Designing a Minibinder for a Micavibrio aeruginosavorus Acetyltransferase Family Protein

Target sequence: MPPSRSAAPITLRRARPSDCDALCGIEMRNFVHDRLSARQMASHMTNPNAEFWVATDRQTGMICGYVLVFFHAVRGARIYSVVADKAHRGKGIGRALMTKAITVTNARKTPRLWLEVRTRNKAAIALYEKLGFVPYRRVPAYYSDGADALKMLLNL

Starting binder: SIMKRLIAEQEQILEDLGIEKDEDAKELIEMHKEAEAAGDEKKFAKLQSDFPLFIMEYKMRKGSQN

The two are predicted to dock like this:
């Protein structure tokens, strides 16, 4: 049977204060260090220089991922964090969130979007390359556990 | 000049944090110097607003996750 064309399995919307408990849960499951607190999350939801979007399961409404992008006046836009919750694999969450980041960056007329990713995260790097990101710098021992980062750039 | 003084203060902040040799930090300083040399007060002010964001984000170093 071909999949239904009536609905995508996830929907995207702006984060809102009622999401903070669920977002903190995602942080705890997906990060060891540098977790965003509920206070920081709420602050980013009203920050005019940030785009904070959640992916929700269409049928349950559960938050299954998020993306947070910071906009700089000259340096461009930076994806600070993009998370596809491990419990919701196979739904294209990472690609949808990255596509949203690109869309909001274009809407803000920002010609440069960059990110850092662990060099060992080959799946993420492959996805980002398919979206047009190009590596431009490797940063040794970037993460607190000593892992290297790959810096990647999308020119828009 | 005010702009040159601000650049020197930013360079001192980067040195105190031990990140003055970071390539992004150096690029940000160079952008400030270029704006100052050109007399581009609007771009300089925008870069001044970018500097504390750079510092905050550098300390976090979260990056993207799938």

All structures and binding effects described here were inferred by computation, not observed in experiments.

1. Glu57→Ile + Met60→His altered the binder's third helix. Glu57 had contacted target Phe70, hydrogen-bonded to His72 and paired with Arg78, while Met60 lay against target Tyr80. The variant was predicted to be severely damaging, and the starting design remained the incumbent. No reliable pose emerged, perhaps because isoleucine cannot supply glutamate's polar bonds, although either mutation could have been responsible.

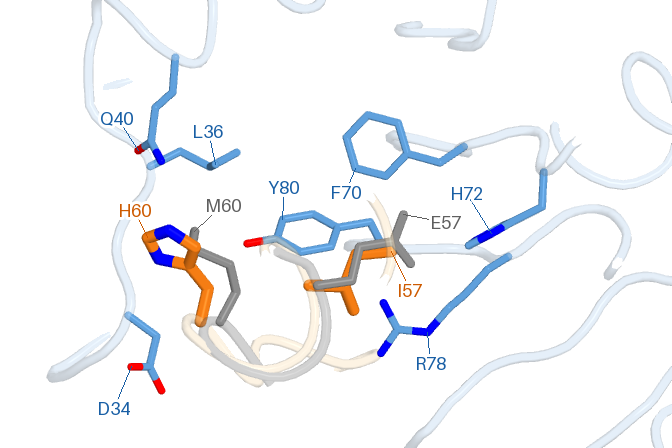
Glu57→Ile and Met60→His near target Phe70, His72, Arg78 and Tyr80, with old side chains gray, new ones orange and target residues blue. These views use one predicted model apiece and draw its polar contacts as dashes; the text goes by what most predictions agree on, which may be fewer bonds.

2. Lys43→Arg + Asp50→Asn changed the same helix. Lys43 had touched target Val74, and Asp50 hydrogen-bonded to the target backbone from Ala73 to Arg75. By the model, this variant was far less likely to bind, and it was dropped. Its placement was uncertain. Neutral asparagine may suit that run of backbone NH groups less well than a carboxylate.

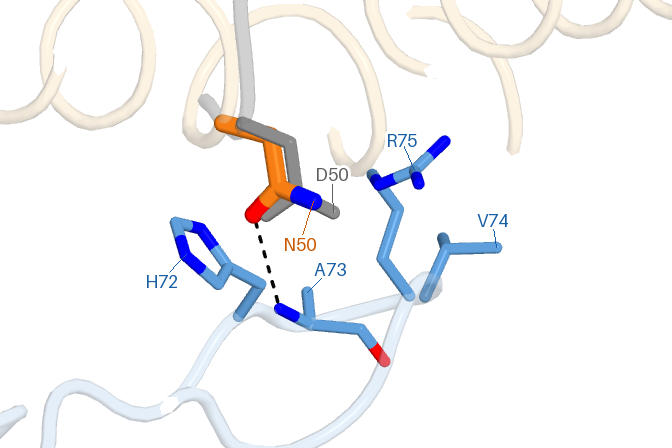
Asp50→Asn beside target His72, Ala73, Val74 and Arg75.

3. Asp24→Lys + Ser64→Leu replaced a second-helix residue salt-bridged to target Arg137 and Lys151, and a C-terminal tail residue hydrogen-bonded to target Tyr128. The pair was predicted to impair binding greatly and was discarded. No dependable complex was modelled, plausibly because lysine brought positive charge into a basic patch.

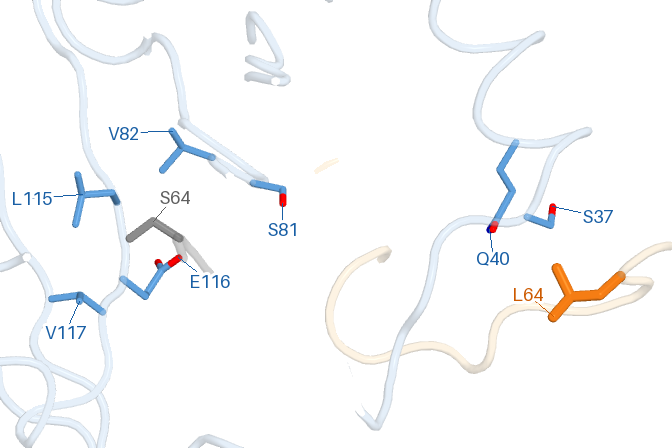
Ser64→Leu, overlaid on the earlier pose, near target Ser81, Val82 and Leu115.

4. Lys43→Leu + Glu57→Lys revisited the contacts with target Val74 and with Phe70, His72 and Arg78. The prediction was severely harmful, so the incumbent stood. The binder found no convincing position, and repulsion between its Lys57 and target Arg78 was a likely contributor.

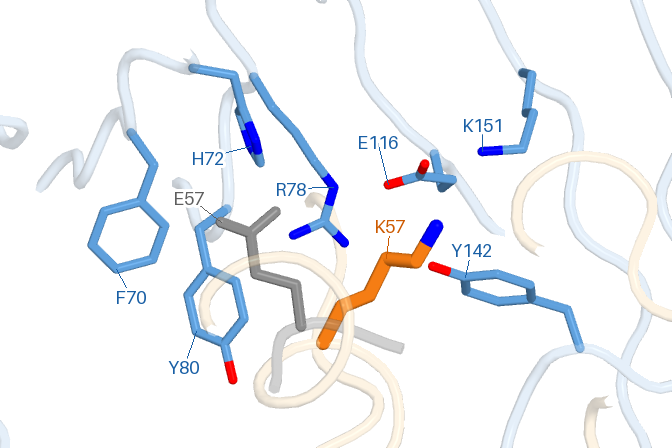
Glu57→Lys near target Phe70, His72 and Arg78.

5. Lys46→Leu + Asn66→Ser changed a third-helix residue resting on target Ala73 and Val74, and the last residue, which grazed target Ala84 and Asn121. Predicted to be advantageous, this variant became the incumbent. Leu46 kept both nonpolar partners, which may suit leucine, while Ser66 made no lasting contact. The pose also shifted, pairing binder Glu27 with target Arg137 and bringing binder Ser64 to target Asp34.

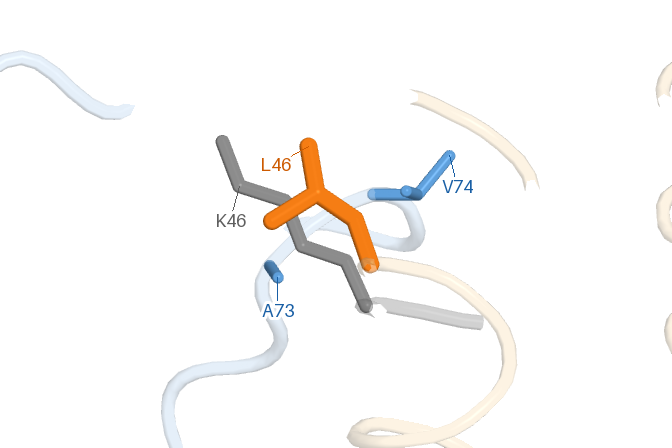
Lys46→Leu beside target Ala73 and Val74.

6. Leu53→Met + Gln65→Leu replaced a third-helix residue against target His72 and a tail residue that now only brushed target Arg35. The mutations were predicted to boost binding and were kept. Met53 reached target Asn49 and Phe71 as well as His72, whereas Leu65 had no consistent partner. Methionine's longer, flexible chain probably fitted this surface better.

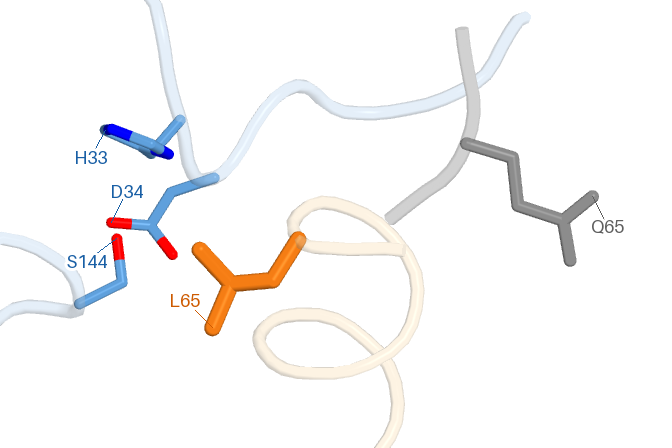
Gln65→Leu near target His33, Asp34 and Ser144, with the old binder overlaid on the new pose.

7. Ser64→Gly removed a tail side chain that by now had no stable contact. It was predicted to be harmless but offered no gain, and was not adopted. Glycine was equally unengaged, although the backbone of binder Met60 gained a hydrogen bond to target Gln40.

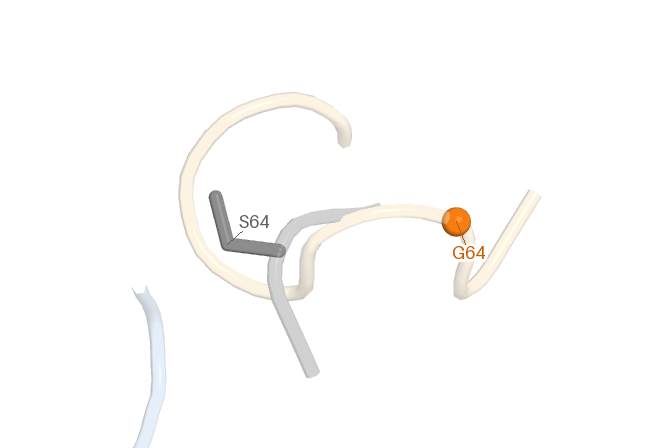
Ser64→Gly, with the old binder overlaid on the new pose and no target residue near enough to show.

8. Arg61→Gly acted at the start of the tail, where arginine sat near target Arg78 and bonded through its backbone to target Tyr80. This single mutation was predicted to improve binding and joined the incumbent. The backbone bond survived, binder Gly63 formed another to Tyr80, and binder Lys62 settled against target Tyr142 and Tyr143. Relief of charge repulsion and greater backbone freedom could both have helped.

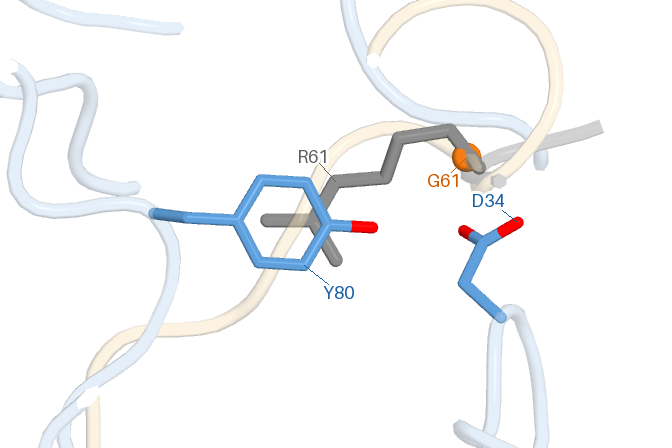
Arg61→Gly near target Asp34 and Tyr80.

9. Leu47→Phe + Ser49→Val + Gly61→Ala + Gly63→Asn changed two third-helix residues, one on target Val74 and one skimming Ala73, and two tail glycines bonded to target Tyr80. The set was predicted to diminish binding sharply and was rejected. Phe47 and Val49 touched the same partners, and Asn63 bonded to Tyr80 and reached target Val82. However, the pose moved, Ala61 lost its bond, and binder Met53 left target Asn49 and Phe71. The tail may have needed glycine's flexibility.

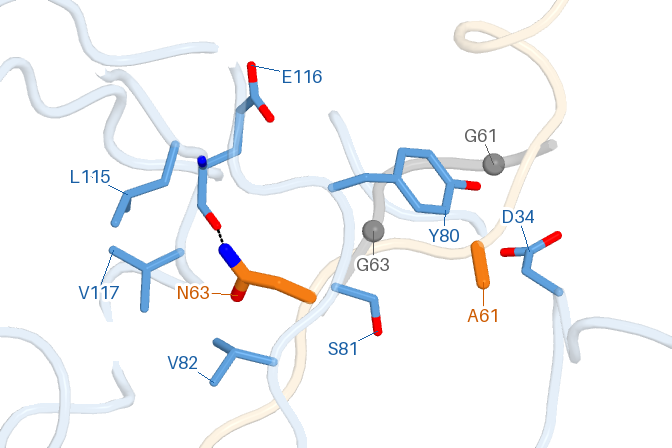
Gly61→Ala and Gly63→Asn near target Tyr80, Ser81 and Val82, with the old binder overlaid on the new pose.

10. Met53→Thr + Gly63→Leu altered the contact with target Asn49, Phe71 and His72, and a backbone link to target Tyr80. The model made this variant much less likely to bind, and it was set aside. The shorter Thr53 reached only His72. Leu63 touched target Asp34, Leu36 and Tyr80, but binder Ser64 lost its backbone bonds to Tyr80 and Ser81, suggesting that bulk displaced the tail.

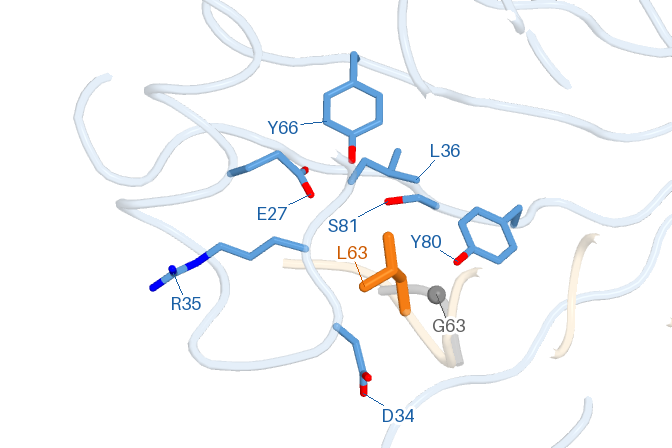
Gly63→Leu near target Asp34, Leu36 and Tyr80.

11. Leu46→Val + Leu65→Tyr changed the residue on target Ala73 and Val74, and a leucine now nestled among target Val82, Leu115, Val117 and Tyr128. The pair was predicted to be harmful and was not retained. Val46 kept its partners, but Tyr65 touched only target Val82 and Val83, probably being too large for leucine's hydrophobic niche.

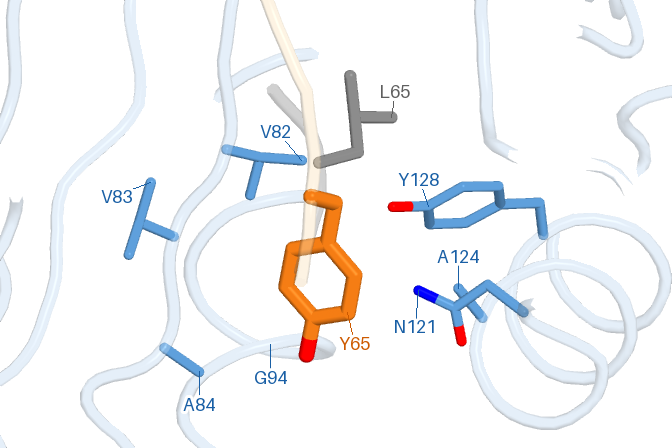
Leu65→Tyr near target Val82, Val83 and Tyr128.

12. Met53→Tyr + Lys62→Ala replaced the methionine on target Asn49, Phe71 and His72, and the tail lysine on target Tyr142 and Tyr143. Binding was predicted to be heavily impaired, leaving the incumbent in place. Ala62 still touched both tyrosines, but Tyr53 scarcely met the target. A rigid ring may have been unable to follow methionine's path.

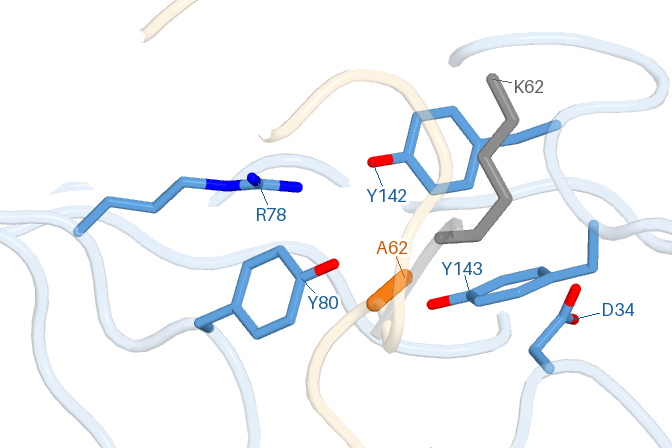
Lys62→Ala near target Tyr142 and Tyr143.

13. Gln48→Met + Pro52→Lys + Ser64→Glu + Ser66→Asn combined two third-helix positions lacking stable contacts with two tail serines. Ser64 now touched target Phe31 and bonded along Tyr80 to Val82, while Ser66 bonded to target Val82 and Ala84. The combination was predicted to be helpful and became the incumbent. Glu64 gained a salt bridge to target Arg118, and Asn66 added a hydrogen bond to target Asn30 and contact with Val83. Met48 and Lys52 stayed unengaged, though removing proline may have steadied the helix. No mutation could be credited alone.

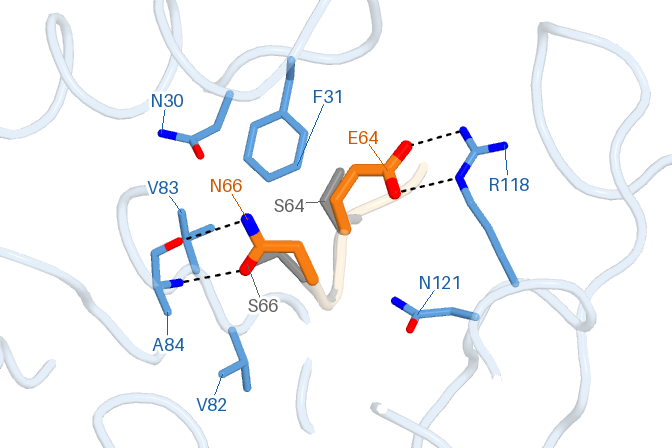
Ser64→Glu and Ser66→Asn near target Asn30, Phe31, Val82 and Arg118.

14. Met53→Leu + Leu65→Glu changed the residue spanning target Asn49 and Phe70 to His72, and the leucine against target Val82, Leu115 and Tyr128. The variant was predicted to be damaging and was dropped. Leu53 retained only His72. Glu65 touched target Val117 and hydrogen-bonded to Arg118 and Asn121, but these contacts apparently could not make up for the lost hydrophobic packing.

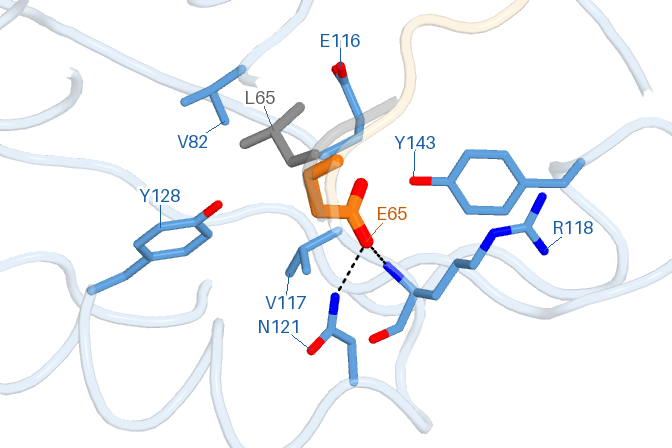
Leu65→Glu near target Val117, Arg118 and Asn121.

15. Glu27→Lys + Met31→Gln altered the second helix, where Glu27 now only grazed target Arg137 and Met31 touched target Val74. The mutations were predicted to be tolerated, without benefit, and were not kept. Lys27 lost contact and Gln31 hardly reached Val74, suggesting that both positions were peripheral.

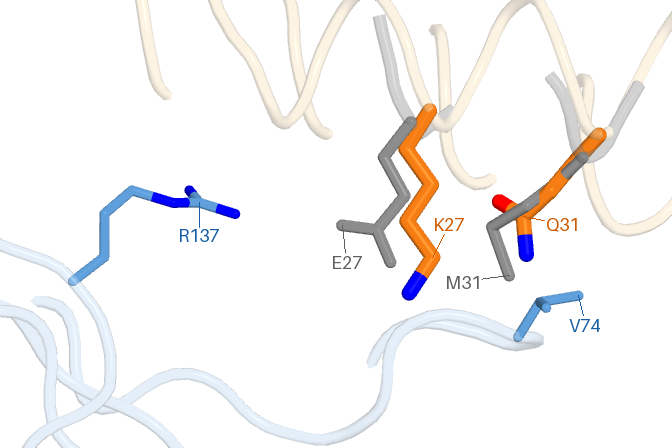
Glu27→Lys and Met31→Gln near target Arg137 and Val74.

16. Glu57→Leu + Glu64→Trp replaced the glutamates paired with target Arg78 and Arg118, respectively. This was predicted to diminish binding, and the incumbent stayed. Trp64 kept the tail's backbone bonds and lay against target Phe31 and Arg118. Leu57 still touched target Phe70 but lost the polar bonds to His72 and Arg78, a plausible source of the decline.

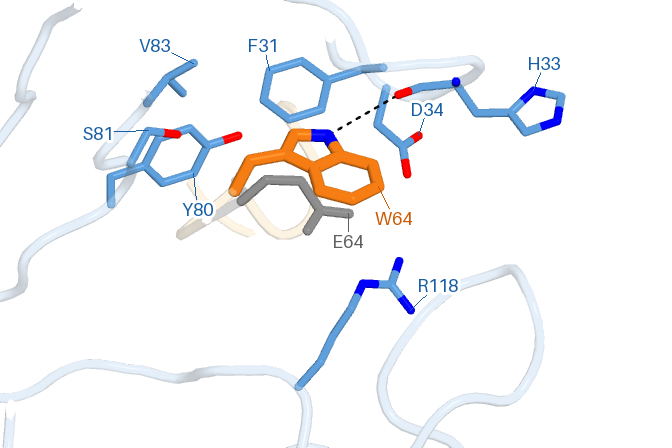
Glu64→Trp near target Phe31, His33 and Arg118.

17. Leu46→Asp + Glu64→Ser changed the residue on target Ala73 and Val74, and the partner of target Arg118. The variant was predicted to leave binding essentially unchanged and was not adopted. Asp46 touched only Ala73. Ser64 lost the salt bridge but bonded to target Asp34 and along Tyr80 to Val82, suggesting that backbone pairing mattered more here than charge.

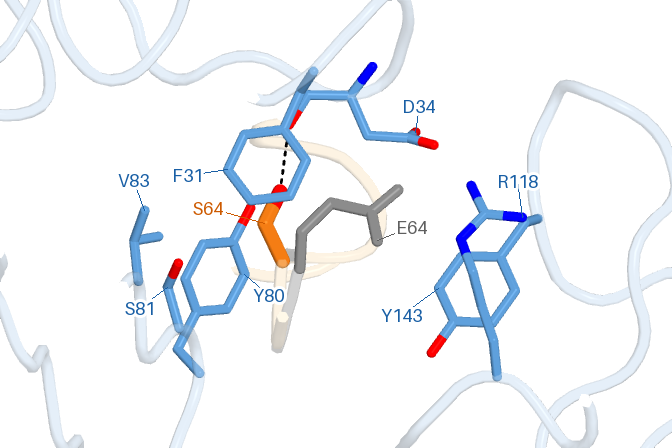
Glu64→Ser near target Phe31, Asp34 and Arg118.

The best design was variant 13, which built on variants 5, 6 and 8 and was predicted to be far more likely to bind than the starting design.

Final binder: SIMKRLIAEQEQILEDLGIEKDEDAKELIEMHKEAEAAGDEKKFALLMSDFKMFIMEYKMGKGELN

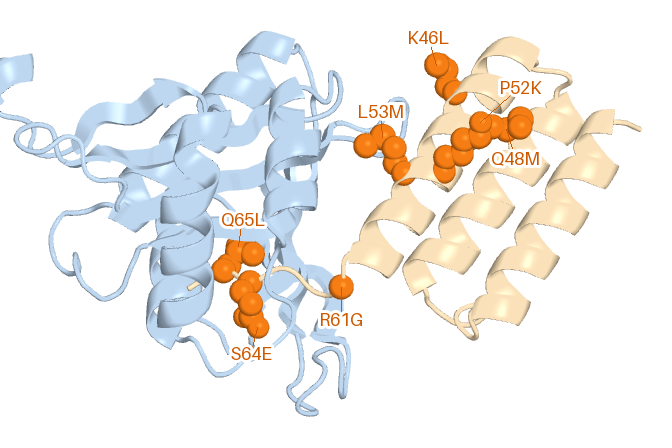
The final complex, with the target pale blue, the binder pale orange and side chains that differ from the start as orange spheres.

For this target, the predictions favor acidic anchors on the binder's helices: Asp24 facing target Arg75, Arg137 and Lys151, Asp50 against the target backbone from Ala73 to Arg75, and Glu57 beside target His72 and Arg78. They also favor a flexible hydrophobic side chain, methionine, at binder position 53 against target Asn49 and Phe70 to His72. Most of these preferences rest on combined mutations and are therefore tentative.

In the binder's tail, the predictions favor glycine at 61 and 63, backbone bonding along target Tyr80 to Val82, and leucine at 65 against target Val82, Leu115 and Tyr128. Binder positions 27, 31, 46 and 64 appear more forgiving. The changes to avoid are positive charge near the target's basic residues, loss of the acidic anchors, shorter or aromatic residues at 53, bulk at 63, and charged or oversized residues at 65.